Designing a minibinder against a hemerythrin-like protein

Our target is a hemerythrin-like metal-binding domain protein from an unclassified Variovorax.

Target sequence: MSDPIVLGYREMDVVHAEFDELLASAVSSDDDELAQKLDCLVEHLKLHFAMEEEWMLEGDFPPRECHAAEHAAVLQSAAEVQPMVARGNLHVGRSFIRALANWFPPHATHLDSALAAWMCKRQSGGKPLVFHRRIASID

Starting binder sequence: NNYPITREQAQTRLHFLRIIFKADGSEKIRRSFRSRLRKYIRVFKSNGYEEEVREAEEFLRLV

Here is the predicted structure of the unmutated complex.
Amino acid sequence: MSDPIVLGYREMDVVHAEFDELLASAVSSDDDELAQKLDCLVEHLKLHFAMEEEWMLEGDFPPRECHAAEHAAVLQSAAEVQPMVARGNLHVGRSFIRALANWFPPHATHLDSALAAWMCKRQSGGKPLVFHRRIASID
Amino acid sequence: NNYPITREQAQTRLHFLRIIFKADGSEKIRRSFRSRLRKYIRVFKSNGYEEEVREAEEFLRLV
């Protein structure tokens, strides 16, 4: 994570940092590691998206259907790629991981940033996160 | 569903499908893709993304 996107909602920033780490590990993986690294990355995405979707519901976030639909599309494609890699098609795995790397920055800067700002407003009564009183807890 | 998305999101959805279809053109994948592409076409039309509609319709003919 050499140039992190920091959105100001601590719990989201923590899971985004973990995504960046797992993505980098998958990008740099050897061929015999690829399936395992991809599985770890996809498992992270499942948990990461579930947390964001719970926040969207708790906060009554207006564009949650659009946000959740993008999550679902990514996960559905991931679920199709994983068995292909397990059967030895490493090329589709490498291509998918590169596509995830290209997908995440605009997703974070446009969709997740709106959610982070929304959650910060509800949490602090509209004040910046620097006055955050809740200790982040990420599973 | 006729929810707003960005043009970049529309392009990304098609890109993921192209990667997968290039690797596996089986009937199982084709069935899944037909349903997803029909849904994507409706969403892209409602957002006015005419080029992405045309691309998705061409893809649907191949699957």

Every structure and every statement about binding here comes from computation, and none from experiment.

We begin with a variant carrying two mutations, R7→K in the binder's first helix and E55→Q in its third. Neither original residue keeps steady contact with the target. Predicted binding is essentially unchanged, and the starting design remains the running best. The new side chains stay clear of the target too, which is probably why the swaps matter so little.

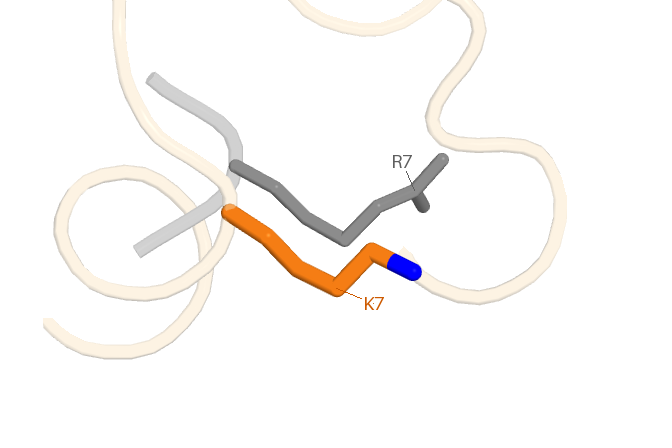
R7→K, with no target residue near enough to draw; in the close-ups, old side chains are gray, new ones orange and target residues blue. Dashes in these pictures mark polar contacts in a single prediction; the description keeps to bonds found in a majority of the models.

Next comes T12→H, in the first helix, where the threonine rests against target W103. The result is a large predicted gain, and this variant becomes the running best. The histidine also lies against W103, and its flat ring plausibly covers more of the tryptophan than a small threonine can. Other binder residues adjust as well: T6 reaches target H110, while F16 gives up target S77 and picks up L100 and W103.

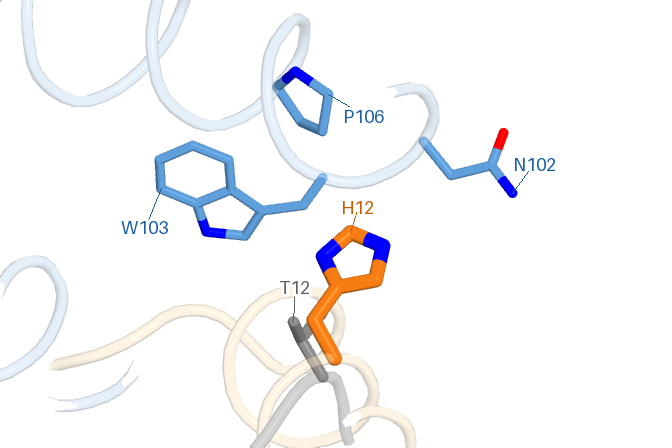
T12→H beside target N102, W103 and P106.

With H12 in place, we pair R13→K with F16→I, both in the first helix. R13 only grazes target A69 and E70, whereas F16 nestles among target F96, A99, L100 and W103. Predicted binding is sharply reduced, and the binder cannot be placed reliably. A short, branched isoleucine may fill that hydrophobic patch poorly, but the lysine could just as well be responsible.

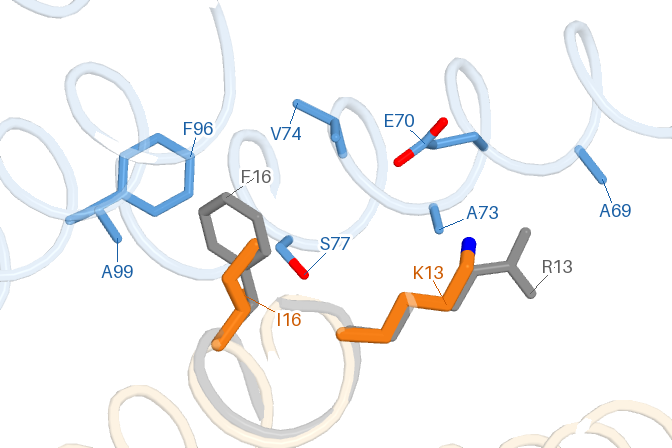
R13→K and F16→I overlaid on the earlier pose, near target A69, E70, F96 and A99.

Farther along that helix are I19→T and A23→M. The isoleucine leans on target S95, and the alanine on target V92. Together they bring a large predicted loss, with no dependable bound arrangement. Threonine offers less nonpolar surface, and methionine may need more room than the alanine's position allows, though we cannot separate the two effects.

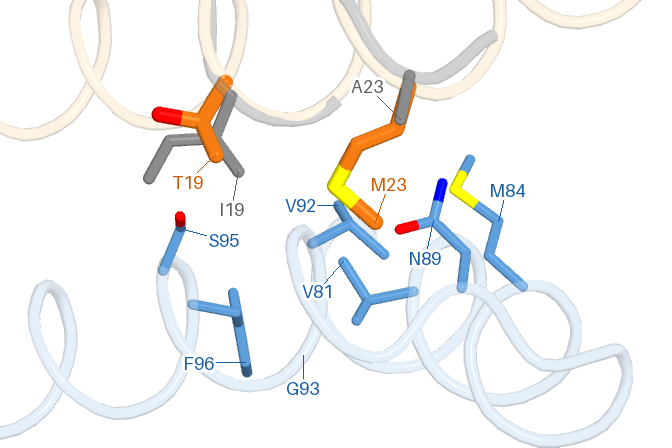
I19→T and A23→M overlaid on the earlier pose, near target M84, V92, S95 and F96.

Now consider E8→R with R36→I. Binder E8 touches target P106, while R36, in the second helix, lies along target Q76 and forms a salt bridge with E80. Predicted binding falls steeply, and the binder's position becomes uncertain. Isoleucine cannot pair with a glutamate's charge, which offers one explanation, although the charge reversal at position 8 may also contribute.

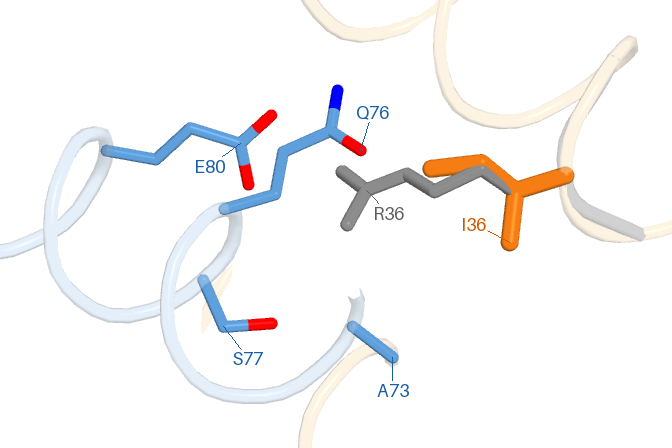
R36→I overlaid on the earlier pose, facing target A73, Q76, S77 and E80.

The next variant combines K28→E and F33→L in the second helix. K28 has no lasting target contact, and F33 just brushes target E80. Predicted binding is improved, so both mutations join H12 in the running best.

Neither new residue holds on to the target, and the new contacts appear elsewhere. Binder F16 regains target S77, I29 reaches target M84, and R36 makes a hydrogen bond to the backbone of target A73. Perhaps the second helix settles more comfortably, but the contacts do not tell us which mutation matters.

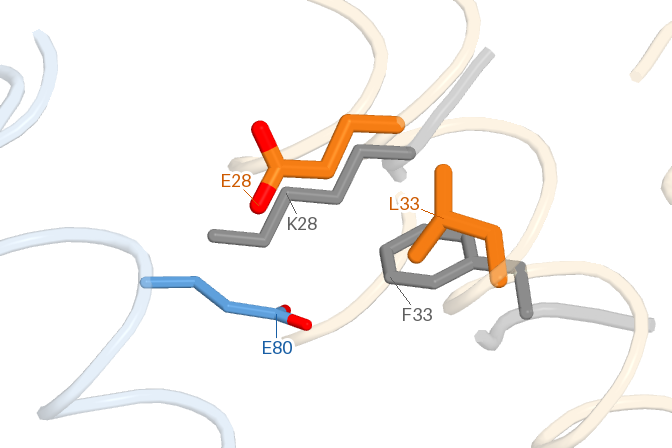
K28→E and F33→L, with target E80.

From there we try Q9→Y with R13→K. In the running best, both original residues engage target E70, Q9 through a hydrogen bond and R13 through a salt bridge. This gives a large predicted loss. The binder shifts, leaving Y9 against target E11 and K13 paired with target E18, while F16, I20 and I29 lose their contacts with target S77, V81 and M84, respectively. The partners of E70 may help hold the helix in register.

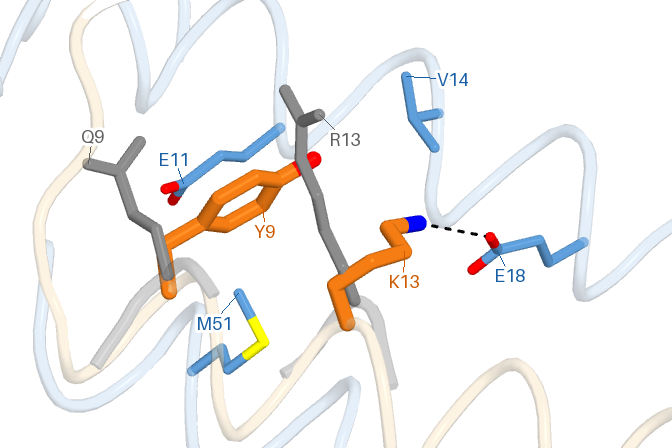
Q9→Y and R13→K with the old binder overlaid on the new pose, near target E11, V14, E18 and M51.

Then we have Q9→R and H12→Y. The glutamine is hydrogen-bonded to target E70, and the histidine sits against target N102 and W103. Predicted binding is much reduced. Yet R9 forms a salt bridge with E70 and touches target H107, while Y12 keeps the histidine's neighbors, reaches target P106 and hydrogen-bonds to the backbone of N102. These attractive contacts leave the loss unexplained, a reminder that added contacts need not mean a better prediction.

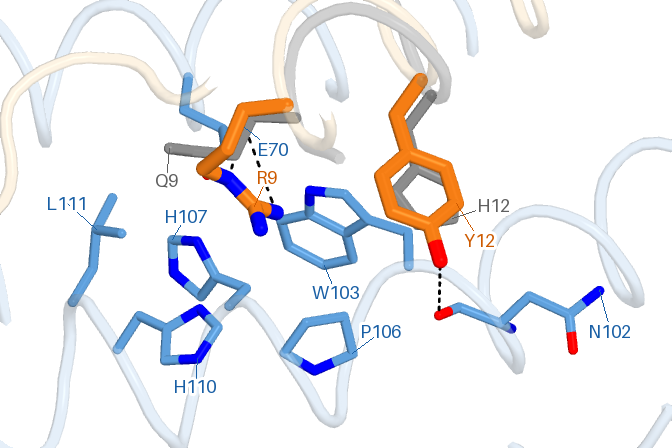
Q9→R and H12→Y among target E70, N102, W103, P106 and H107.

Methionine goes into both contacting helices with F16→M and I29→M. Binder F16 is surrounded by target S77, F96, A99, L100 and W103, and I29 lies against target E80 and M84. Here the predicted loss is large. M16 has the same neighbors as the phenylalanine, while M29 keeps E80 but loses M84. Flexible chains may fit these surfaces less snugly than a rigid ring and a branched side chain do.

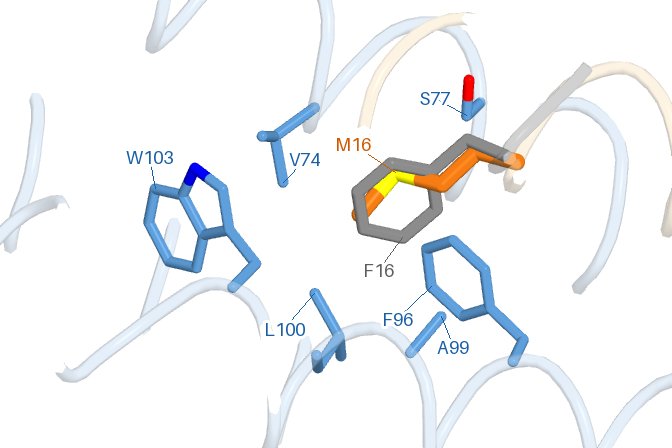
F16→M amid target V74, S77, F96, A99, L100 and W103.

We turn to I20→N and A23→Y, late in the first helix. I20 covers target S77, E80 and V81, and A23 meets target V92. Predicted binding drops a long way, and no trustworthy pose emerges. Asparagine puts a polar amide where a hydrocarbon met valine, and tyrosine is far bulkier than alanine. Either could disturb the close approach of this helix.

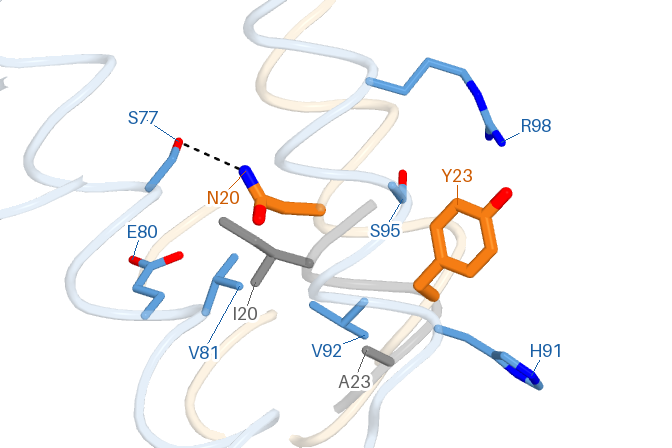
I20→N and A23→Y, with target S77, E80, V81, V92 and S95 among the residues shown.

In another variant, E8→R accompanies F16→L. The glutamate contacts target P106, and the phenylalanine occupies its patch around target F96 and W103. We see a large predicted loss, with the docking left unresolved. Leucine is hydrophobic but lacks the ring's broad face, so shape may matter at position 16. Still, E8→R has appeared in a losing pair before and could be the cause.

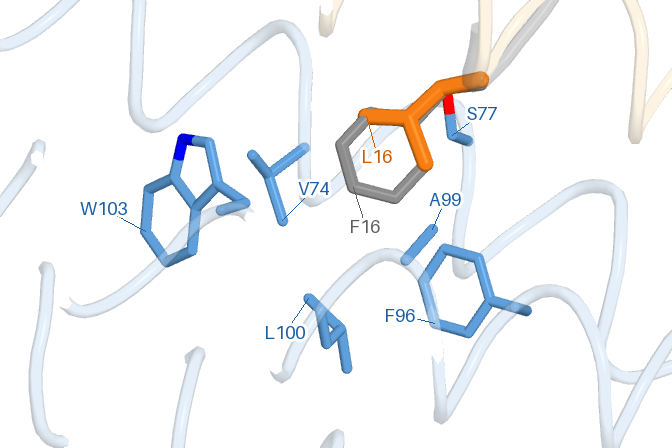
F16→L overlaid on the earlier pose, near target F96, A99, L100 and W103.

Now take A23→Y with R36→M. A23 adjoins target V92. R36 by now hydrogen-bonds to target Q76, S77 and the backbone of A73, alongside its salt bridge with E80. Predicted binding is greatly reduced, and the binder has no convincing placement. Methionine retains much of arginine's length but cannot reproduce that polar network. Crowding by the tyrosine is also a possible reason.

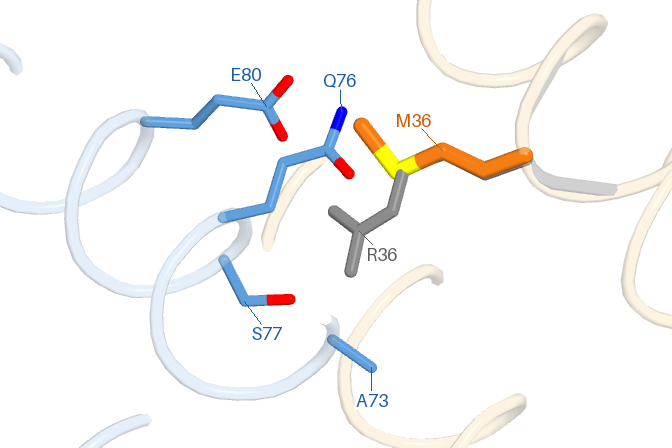
R36→M overlaid on the earlier pose, beside target A73, Q76, S77 and E80.

The next pair is I20→V and S32→F. I20 rests on target S77, E80 and V81, while S32, in the second helix, hydrogen-bonds to E80. The variant suffers a large predicted loss. It adopts a different pose, with V20 against target A99 and F32 against target V81, M84 and V92. The phenylalanine cannot replace the serine's hydrogen bond and may draw the binder toward nonpolar surface, though the shorter valine could also loosen the original fit.

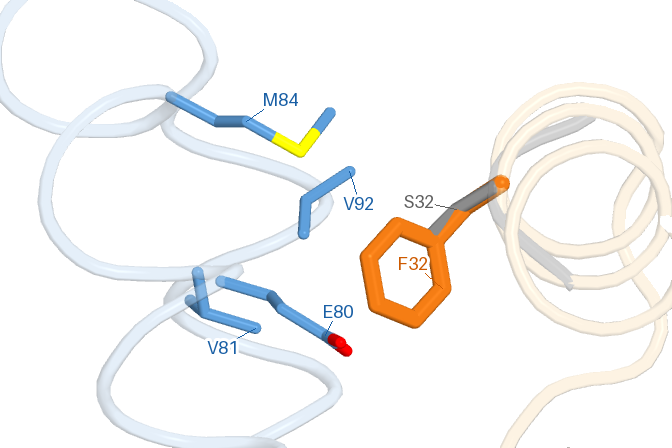
S32→F with the old binder overlaid on the new pose, near target E80, V81, M84 and V92.

Here is a single mutation, R13→I, at the arginine that forms a salt bridge with target E70. On its own it causes a large predicted loss, and the bound position is no longer well defined. With nothing else changed, we can assign the effect to position 13. Isoleucine probably lacks the reach and chemistry needed to engage the glutamate.

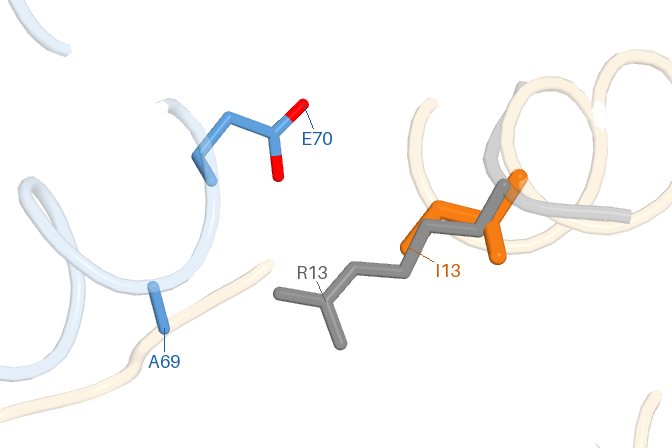
R13→I overlaid on the earlier pose, next to target A69 and E70.

Near the binder's N-terminus we make Y3→F and E8→T. Y3, in the opening loop, touches target A69, and E8 touches target P106. This yields a clear predicted gain, and both mutations enter the running best. F3 spreads across target E65, C66 and A69, T8 keeps P106, and binder H12 lets go of target N102. Dropping the tyrosine hydroxyl may let the ring lie closer, and an uncharged threonine may suit the proline better. The credit belongs to the pair.

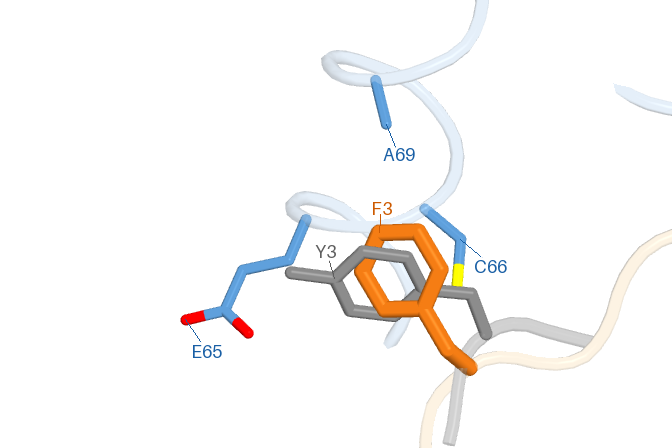
Y3→F against target E65, C66 and A69.

On this background we test R13→K by itself, again changing the salt-bridge partner of target E70. Predicted binding is heavily reduced, and no reliable complex is found. Lysine keeps the positive charge, so charge alone appears insufficient. Arginine's longer reach and flat guanidinium group, which can donate hydrogen bonds in several directions, are things both lysine and isoleucine lack. This also means R13→K might account for the earlier losses in which it took part.

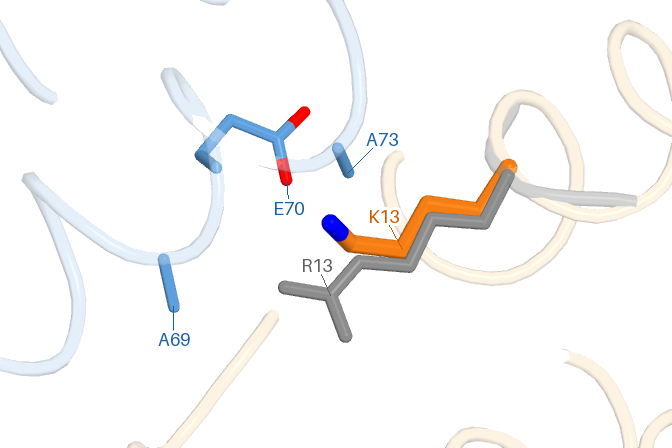
R13→K overlaid on the earlier pose, near target A69, E70 and A73.

The best design overall therefore carries Y3→F, E8→T, T12→H, K28→E and F33→L, and its predicted binding is greatly improved over the start, with a confidently modelled interface.

Final binder sequence: NNFPITRTQAQHRLHFLRIIFKADGSEEIRRSLRSRLRKYIRVFKSNGYEEEVREAEEFLRLV

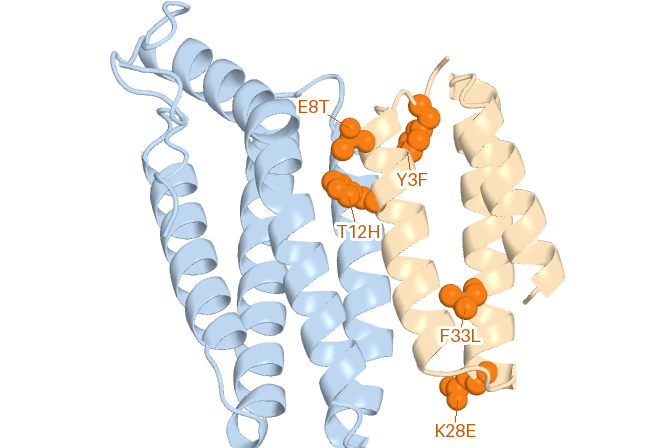
The final complex, with the target pale blue, the binder pale orange and the side chains that differ from the start as orange spheres.

So what does this target want? The predictions favor a first helix with histidine at position 12 against target W103, and phenylalanine at 16 among target F96, A99, L100 and W103. Beyond these, they favor nonpolar I19 and I20 on target S95 and V81, and a small A23 by target V92, with binder I29 and D24 meeting target M84 and D24 also pairing with target R87. Near the N-terminus, F3 and T8 are favored together, as are E28 and L33 outside the direct interface.

The predictions also favor polar partners for two target glutamates: binder Q9 and R13 for E70, and binder S32 and R36 for E80. The firmest evidence is for H12 and R13, whose positions were changed alone; the other preferences rest on paired mutations or modelled contacts. On that basis, avoid replacing R13, even with lysine, and be wary of removing the ring at 16, adding bulk at 23 or 32, or putting a nonpolar side chain at 36.